The target is a DUF86 domain-containing protein.

Target sequence: MDTTESILTSVKKLLGIDESYTHFDADLIMHINSVFSILGQMGVGPKKGFAISGADEKWSDFLEDDPGRLALVKSYMHLKVRLLFDLPTASSAVDAMNRQISEFEWRLFVAADNAAREGESQNG

Starting binder sequence: DRDKEMLQEMVDFQRENFKEAVEEYFEETDDEDDREELEEAFEELEEFAEDVSDPENFDEEALEILDEFEAAFDRLVRAMFRILRRR

Co-folded model of the target and the binder:
């Protein structure tokens, strides 16, 4: 019974924004797309790049391979968008979020590098 | 306060998000050793996530608990990627 989760809707849930409240959608889409651009530079996602324009795009449209990488992508997106949208005031909270961001970037980079090497080995 | 709520939301989201991934790996792998490692790593993660979610723990001790949570999280992610490579 699980439906494919919309990227925009899932980010709004994480920020505590009701799905029907569209006031922030344009700003959120801009932030989300900036993170997809970073993910593309890291080798995560489609080689042509990825962007959303509304609530119709789903996580499976971005990354099809495995739930572990998708979980990392969702966590990374949440942290980056939250820091852009609603920055904590305490330095300890910001430090904790930045440490998690760095960990996720490292893990995403390693996963993308491993996937590229597997493709080269199979071809060559 | 608000910063504590944000950190608790972060931990809760990471726990729920990776619970879904763990459940999918668990259903897709046939190796019982891999299943046991996933369960153990995720149970460890849940234990520390409950500690972080307790409002009374959220002062100087919270940073130490977050360090332990991050270590448990790293163990979980390494187990998941090892399973992925075996596919």
């Amino acid at each position: 019974m699980d439906t494919t989760e919309s990227i925009l809707t899932s980010v709004k849930k994480l920020l505590g924004i009701d799905e029907s409240y569209t006031h922030f959608d344009a700003d959120l889409i801009m932030h989300i797309n900036s993170v997809f651009s970073i993910l593309g530079q890291m080798g995560v996602g489609p080689k042509k790049g990825f962007a959303i324009s509304g609530a119709d795009e789903k996580w499976s449209d971005f990354l099809e391979d495995d739930p572990g990488r998708l979980a990392l992508v969702k966590s990374y997106m949440h942290l980056k968008v939250r820091l852009l949208f609603d920055l904590p005031t305490a330095s300890s909270a910001v430090d904790a979020m930045n440490r998690q961001i760095s960990e996720f970037e490292w893990r995403l980079f390693v996963a993308a590098d491993n996937a590229a090497r597997e493709g080269e080995s199979q071809n060559g | 306060d608000r910063d504590k709520e944000m950190l608790q939301e972060m931990v809760d989201f990471q726990r729920e998000n990776f619970k879904e991934a763990v459940e999918e790996y668990f259903e897709e792998t046939d190796d019982e050793d891999d299943r046991e490692e996933l369960e153990e790593a995720f149970e460890e993660l849940e234990e520390f996530a409950e500690d972080v979610s307790d409002p009374e723990n959220f002062d100087e001790e919270a940073l130490e608990i977050l360090d332990e949570f991050e270590a448990a999280f790293d163990r979980l992610v390494r187990a998941m990627f090892r399973i992925l490579r075996r596919r």

All structures and binding outcomes here are computed predictions, and none comes from an experiment.

## Step 1: Position 13

F13Y appears to improve predicted binding to the target. In the binder's first helix, Phe13 lies against target Leu14, Lys74, Ser75 and His78, and tyrosine keeps the same neighbours. Elsewhere, binder Glu20 gains a salt bridge to target Lys74, while binder Asn17 and Tyr25 each give up a hydrogen bond. A hydroxyl may suit this partly polar patch, but it forms no hydrogen bond to the target that would explain the gain. Tyr13 is carried forward.

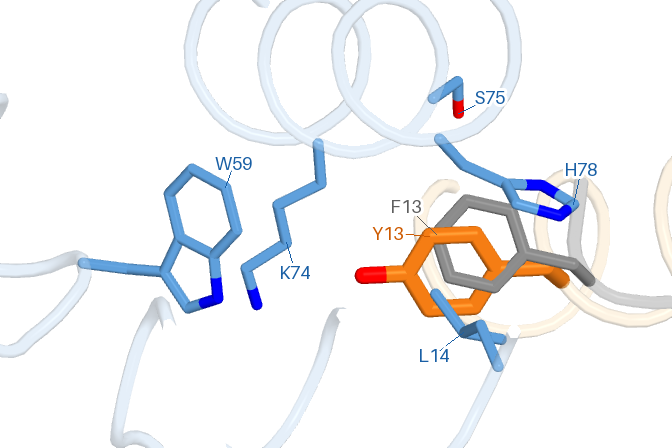
F13Y near target Leu14, Lys74, Ser75 and His78, with the old side chain in gray, the new one in orange and target residues in blue. These views use one predicted model apiece and draw its polar contacts as dashes; a bond that most other predictions lack is treated as absent in the text.

## Step 2: Positions 13 and 66

The Y13I/L66W variant is predicted to bind on a par with the best design so far. The smaller Ile13 still reaches target Leu14 and His78 but lets go of Lys74 and Ser75. In the binder's third helix, Trp66 rests on target Ala96, as leucine did. Binder Glu20 trades target Lys74 for Met1. The two replacements could be harmless or could offset each other, and neither is kept.

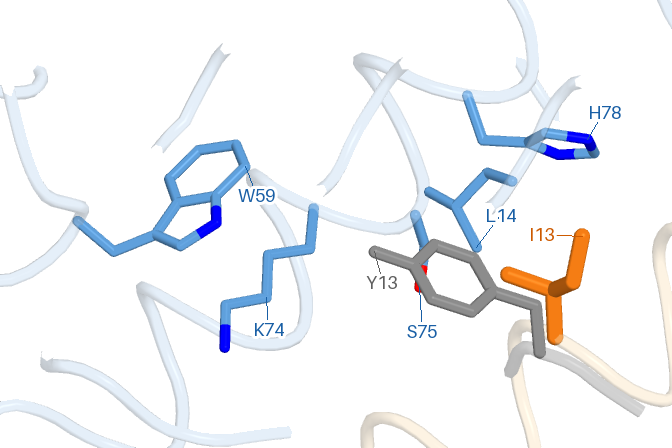
Y13I beside target Leu14, Lys74, Ser75 and His78.

## Step 3: Position 10

With M10L, binding is probably indistinguishable from that of the best design so far. Met10, in the binder's first helix, touches target Leu79 and Gln100. Leucine holds on to Leu79 and exchanges Gln100 for His78 and Met97. This largely hydrophobic site seems to accept either medium-sized nonpolar side chain. Met10 stays.

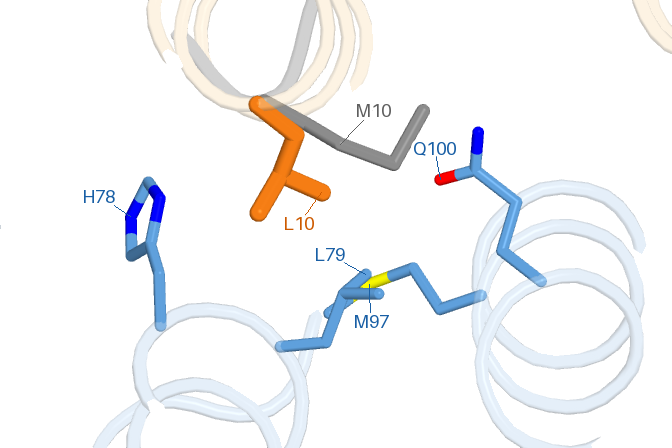
M10L among target His78, Leu79, Met97 and Gln100.

## Step 4: Position 66

For the L66Y variant, we'd expect weaker binding than for the best design so far. Binder Leu66 meets target Ala96, and tyrosine extends to Gln100 as well. However, binder Met10 loses its own contact with Gln100, and binder Arg2 comes near the like charge of target Arg82. These shifts may outweigh the added contact. Bulk alone is a poor explanation, since tryptophan was tolerated here alongside Y13I. Leu66 stays.

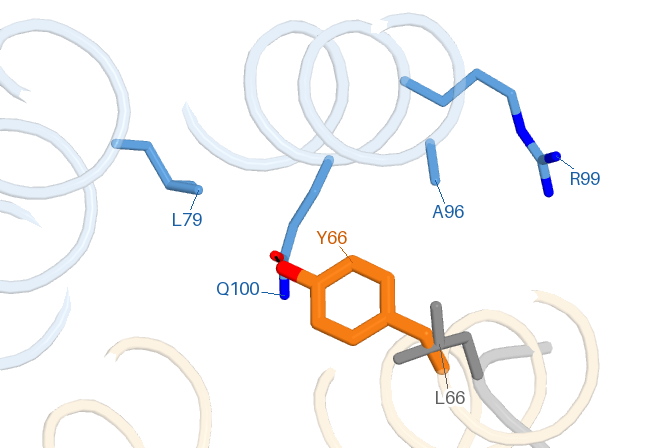
L66Y near target Leu79, Ala96, Arg99 and Gln100.

## Step 5: Position 78

The binder with R78D is a stronger predicted hit than the best design so far. Arg78, in the binder's third helix, has no lasting contact with the target, and in the starting design it sat near the positive charge of target Arg107. Aspartate forms a salt bridge with that arginine. Turning a possible repulsion into an attraction is the likely source of the gain, and Asp78 is carried forward.

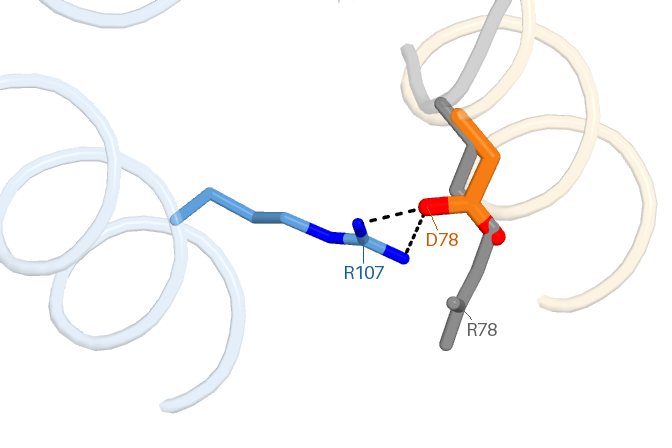
R78D beside target Arg107.

## Step 6: Positions 18 and 70

Under F18Y/E70A, the binder's predicted affinity moves downward. In the first helix, Tyr18 keeps phenylalanine's contacts with target Ala71 and Leu72 and adds a hydrogen bond to the Leu72 backbone. In the third helix, Ala70 gives up glutamate's salt bridge to target Arg99 and only grazes Gln100. The lost charge pair is a plausible cause, though the two effects cannot be separated. Both replacements are dropped.

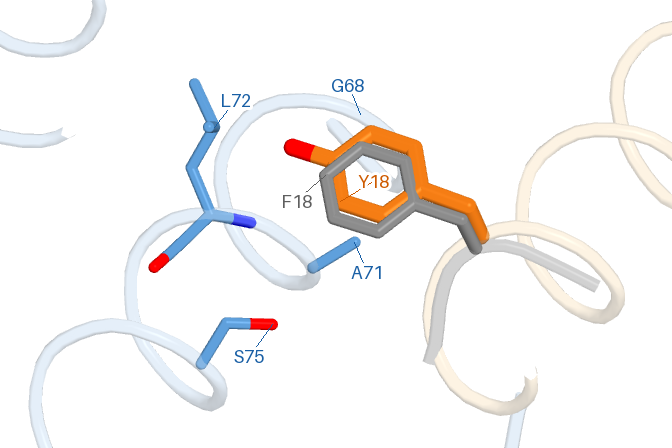
F18Y near target Gly68, Ala71, Leu72 and Ser75.

## Step 7: Positions 18 and 84

F18M/L84F appears to strengthen binding in the model. Binder Met18 touches target Ala71 and Leu72 more lightly than phenylalanine did. Near the end of the third helix, binder Phe84 settles against target Asp66, which leucine only brushed. Binder Arg2 also moves away from target Arg82. The broader side chain at 84 may improve the fit, but neither replacement can be credited alone. Both are carried forward.

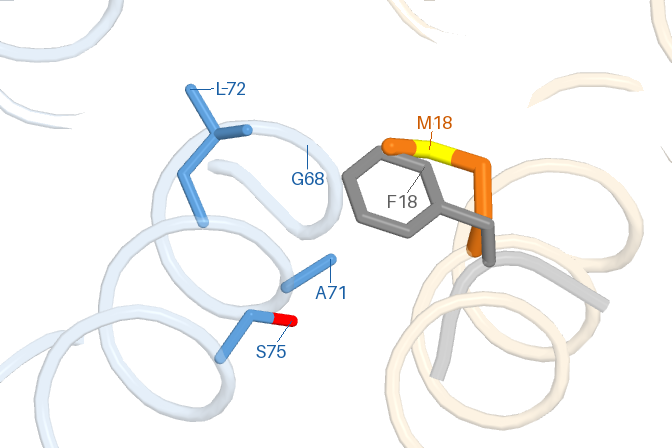
F18M near target Gly68, Ala71, Leu72 and Ser75.

## Step 8: Positions 3 and 10

The D3H/M10Y variant is predicted to bind far more weakly than the best design so far, and the model finds no reliable placement for it. Binder Asp3 normally hydrogen bonds to target Thr89 and to the backbone of Thr89 and Ala90, in a loop. A small carboxylate suits such backbone groups, and histidine may be unable to stand in. Tyrosine may also be too large for binder Met10's place among target Leu79, Met97 and Gln100. Either could be responsible, and neither is kept.

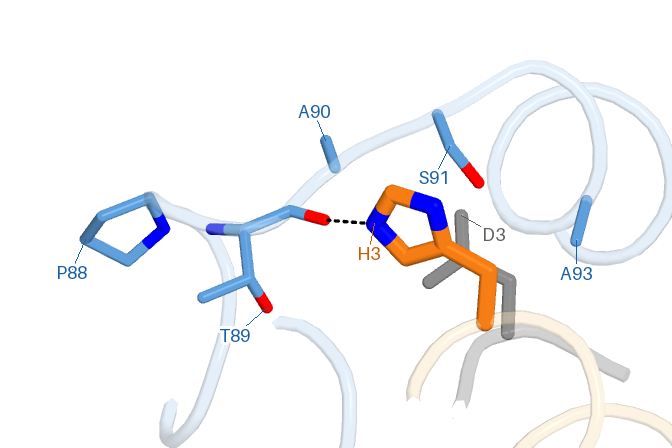
D3H beside target Pro88, Thr89, Ala90 and Ala93.

## Step 9: Positions 67 and 77

D67S/V77A probably binds much like the best design so far. Both positions are in the binder's third helix. Ser67 loses aspartate's salt bridge to target Arg99, and Ala77 retains only a faint touch on target Arg107, where valine met both Leu72 and Arg107. These contacts seem dispensable, perhaps in part because binder Glu70 also pairs with Arg99. Asp67 and Val77 stay.

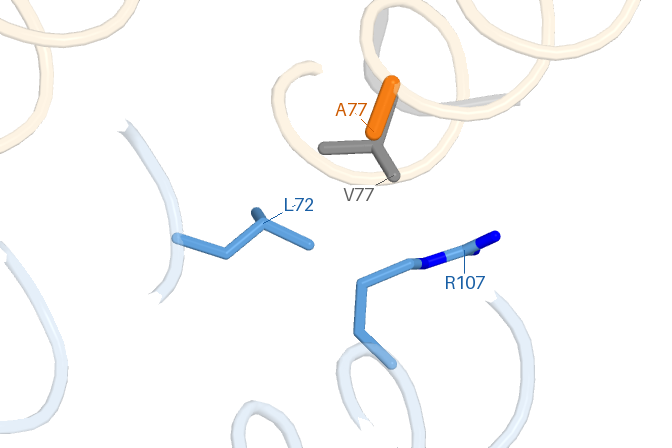
V77A near target Leu72 and Arg107.

## Step 10: Positions 7 and 66

For L7M/L66V, the expectation is weaker binding than for the best design so far. In the binder's first helix, Leu7 lightly touches target Ala93 and Met97, while methionine leans more firmly on Ala93 alone. Binder Val66 loses leucine's slight contact with target Ala96 and just reaches Gln100. Such small contact changes do not explain the decline well, although valine's lower preference for helices might contribute. Both replacements are dropped.

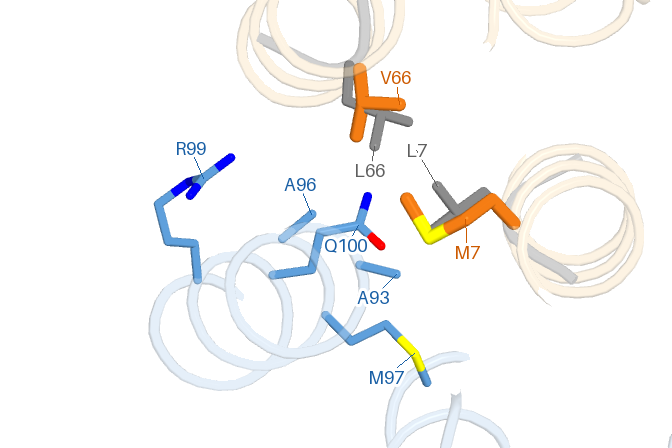
L7M/L66V near target Ala93, Ala96, Met97 and Gln100.

## Step 11: Position 85

The binder with R85H is a comparable predicted hit to the best design so far. At the end of the binder's third helix, Arg85 lies against target Glu118. Histidine hydrogen bonds to that glutamate and also touches Asn114. One polar contact seems to substitute for another at this edge of the interface, with no net benefit. Arg85 stays.

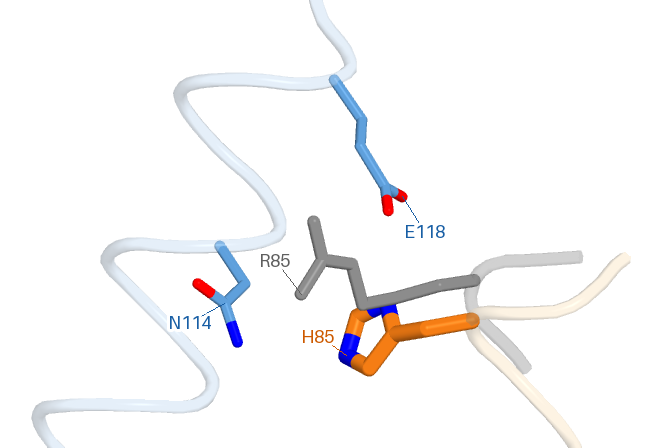
R85H beside target Asn114 and Glu118.

## Step 12: Position 7

Under L7E, predicted affinity falls steeply, and the binder no longer takes up a dependable position on the target. Binder Leu7 only skims target Ala93 and Met97, but both are nonpolar. Glutamate would probably have to shed water there with no positive partner to compensate. A position with little direct contact can still be a costly place for a charge. Leu7 stays.

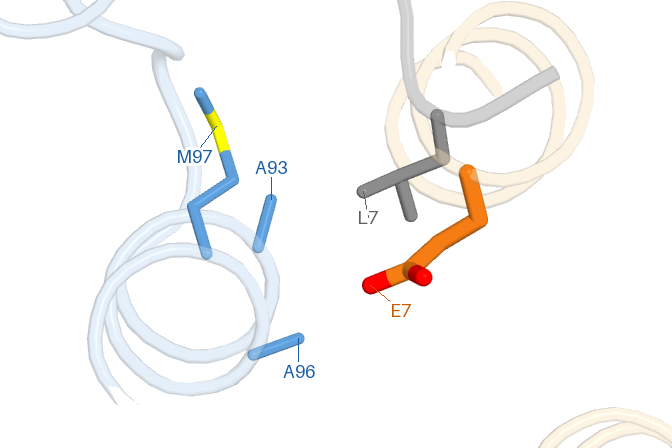
L7E near target Ala93, Ala96 and Met97.

## Step 13: Positions 13 and 85

Y13F/R85Q appears to impair predicted binding severely. Binder Phe13 keeps tyrosine's contacts with target Leu14, Lys74, Ser75 and His78, while binder Gln85 loses touch with target Glu118 and finds no steady partner. The direction agrees with step 1, where tyrosine outperformed phenylalanine. Still, the contacts do not account for so large a drop, and Gln85 may share in it. Neither replacement is kept.

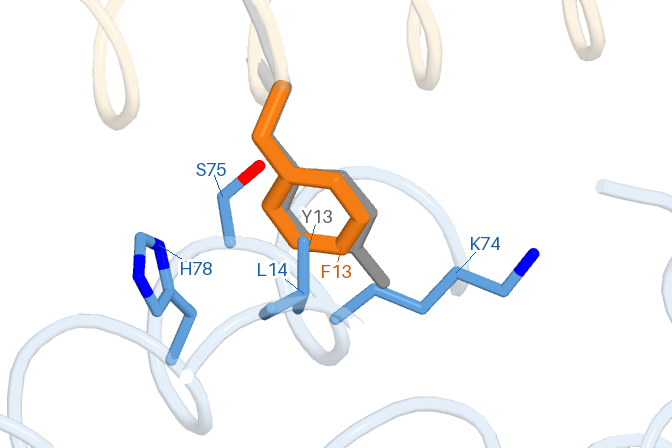
Y13F among target Leu14, Lys74, Ser75 and His78.

## Step 14: Positions 17 and 67

The N17D/D67N variant is expected to bind far more weakly than the best design so far, and its modelled placement is too uncertain to read contacts from. Asn17, in the binder's first helix, normally fits against target Ala71 and Lys74 and hydrogen bonds to Ser75. Aspartate has a similar shape, but adds a charge and cannot donate a hydrogen bond from its side chain. Binder Asn67 removes the charge that paired with target Arg99. Losing that pair was tolerated in step 9, so suspicion falls on position 17, without proof. Both are dropped.

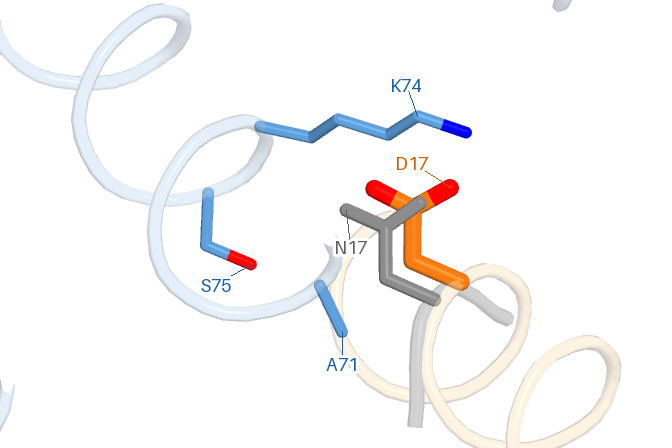
N17D beside target Ala71, Lys74 and Ser75.

## Step 15: Position 81

With F81E, binding is probably no different from that of the best design so far. Phe81, in the binder's third helix, spreads across target Gly68, Arg69, Leu72 and Ala111, whereas glutamate makes no persistent contact. Binder Met80 picks up Gly68, which may compensate in part. Even so, an extensive contact need not be an essential one. Phe81 stays.

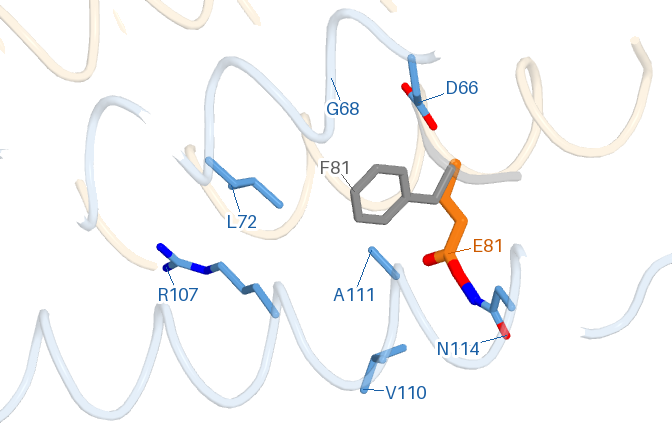
F81E near target Gly68, Leu72, Arg107 and Ala111.

## Step 16: Position 74

For the D74N variant, we'd expect binding on a par with the best design so far. Asp74, in the binder's third helix, forms a salt bridge with target Arg107 but also sits near the negative charge of target Glu103. Neutral asparagine touches both. It plausibly gives up an attraction and a repulsion of similar size. The replacement is not kept.

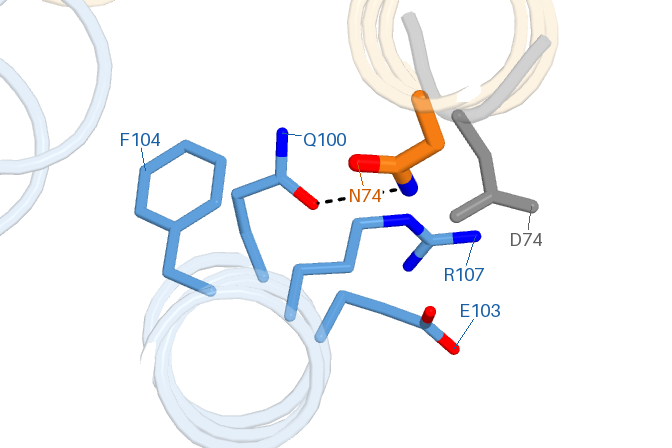
D74N beside target Glu103 and Arg107.

## Step 17: Position 25

The binder with Y25K is a weaker predicted hit than the best design so far. Tyr25, late in the binder's first helix, rests on target Pro67, which lysine hardly reaches. Binder Glu20 also loses its salt bridge to target Lys74. Aromatic rings stack well on proline, and a flexible, charged side chain probably covers it less effectively. Tyr25 stays.

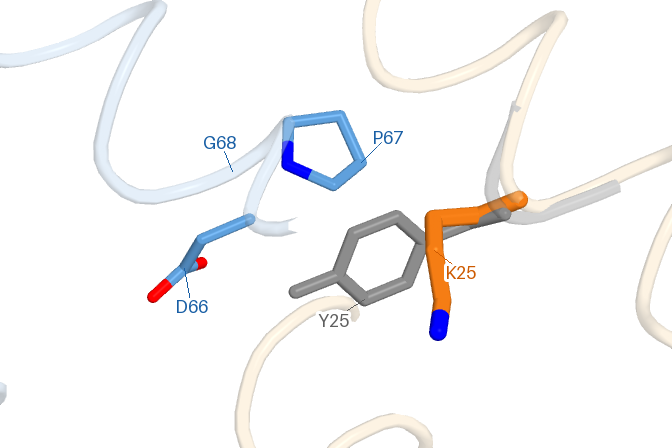
Y25K near target Asp66, Pro67 and Gly68.

## Step 18: Position 17

Under N17S, predicted affinity moves sharply downward. Binder Ser17 still touches target Ala71, but loses asparagine's contact with Lys74 and its hydrogen bond to Ser75. This time position 17 changes alone. Together with step 14, the result suggests that the site needs both the reach and the neutral amide of asparagine. Asn17 stays.

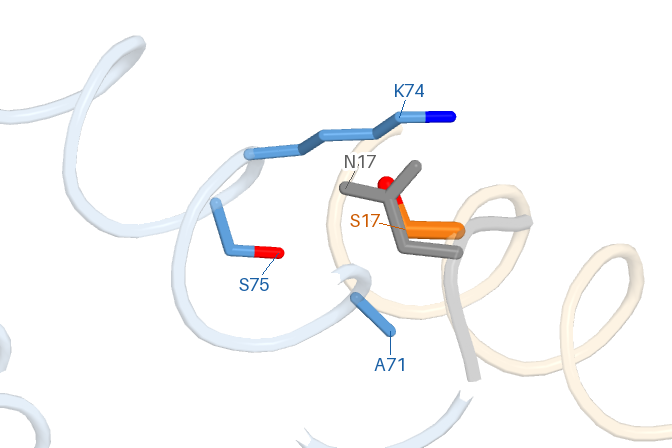
N17S beside target Ala71, Lys74 and Ser75.

## Step 19: Positions 24 and 74

E24I/D74S appears to improve predicted binding over the best design so far. In the binder's first helix, Ile24 meets target Pro67 as glutamate did, but offers it a nonpolar side chain. Binder Ser74 replaces the salt bridge to target Arg107 with a hydrogen bond and removes the repulsion from Glu103. Neutralizing position 74 with asparagine brought no gain, so the benefit may come from serine in particular, from Ile24 or from both. Both are carried forward.

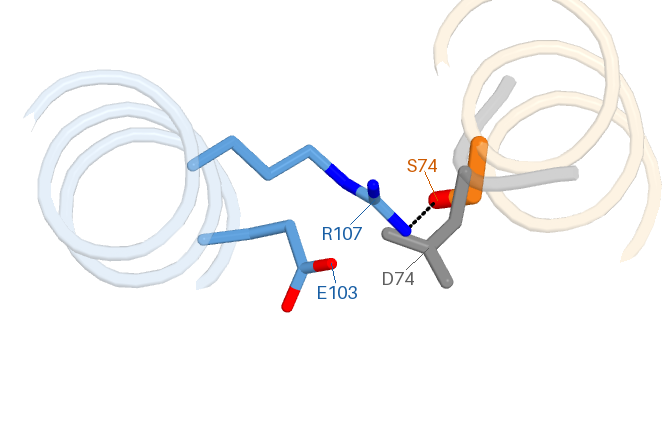
D74S beside target Glu103 and Arg107.

## The resulting design

The best design overall is the one from step 19, carrying F13Y/F18M/E24I/D74S/R78D/L84F. It is predicted to bind far better than the starting design, and its interface is modelled with confidence.

Final binder sequence: DRDKEMLQEMVDYQRENMKEAVEIYFEETDDEDDREELEEAFEELEEFAEDVSDPENFDEEALEILDEFEAAFSRLVDAMFRIFRRR

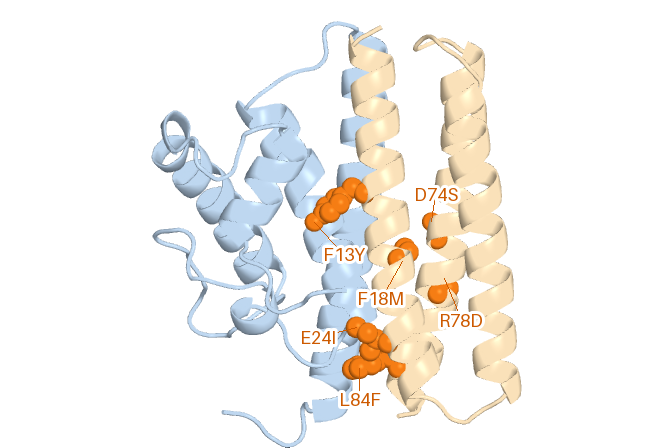
The whole final complex, with the target in pale blue, the binder in pale orange and the side chains that differ from the start as orange spheres.

## What this target wants from a binder

The predictions favor an interface carried by the binder's first and third helices. On the first, they favor asparagine at 17, hydrogen bonded to target Ser75, and tyrosine over phenylalanine at 13. Positions 7 and 10 are best kept nonpolar and moderate in size, facing target Ala93 and Leu79 respectively. Target Pro67 is well served by an aromatic ring at binder position 25 and, less certainly, isoleucine at 24. Binder Asp3 is worth keeping against the target's Thr89 loop, although it was never changed alone.

On the third helix, the predictions favor acidic side chains facing the target's arginines: Asp78 for Arg107 and probably Glu70 for Arg99. Binder position 74, close to target Glu103, can be neutral and polar, and leucine is a sound choice at 66. Binder Ser74 with Ile24, and Phe84 with Met18, are supported only as pairs. Binder positions 67, 77 and 81 appear more forgiving.

The predictions argue against a negative charge at binder position 7, a shorter or acidic side chain at 17, lysine at 25, tyrosine at 66 and arginine at 78.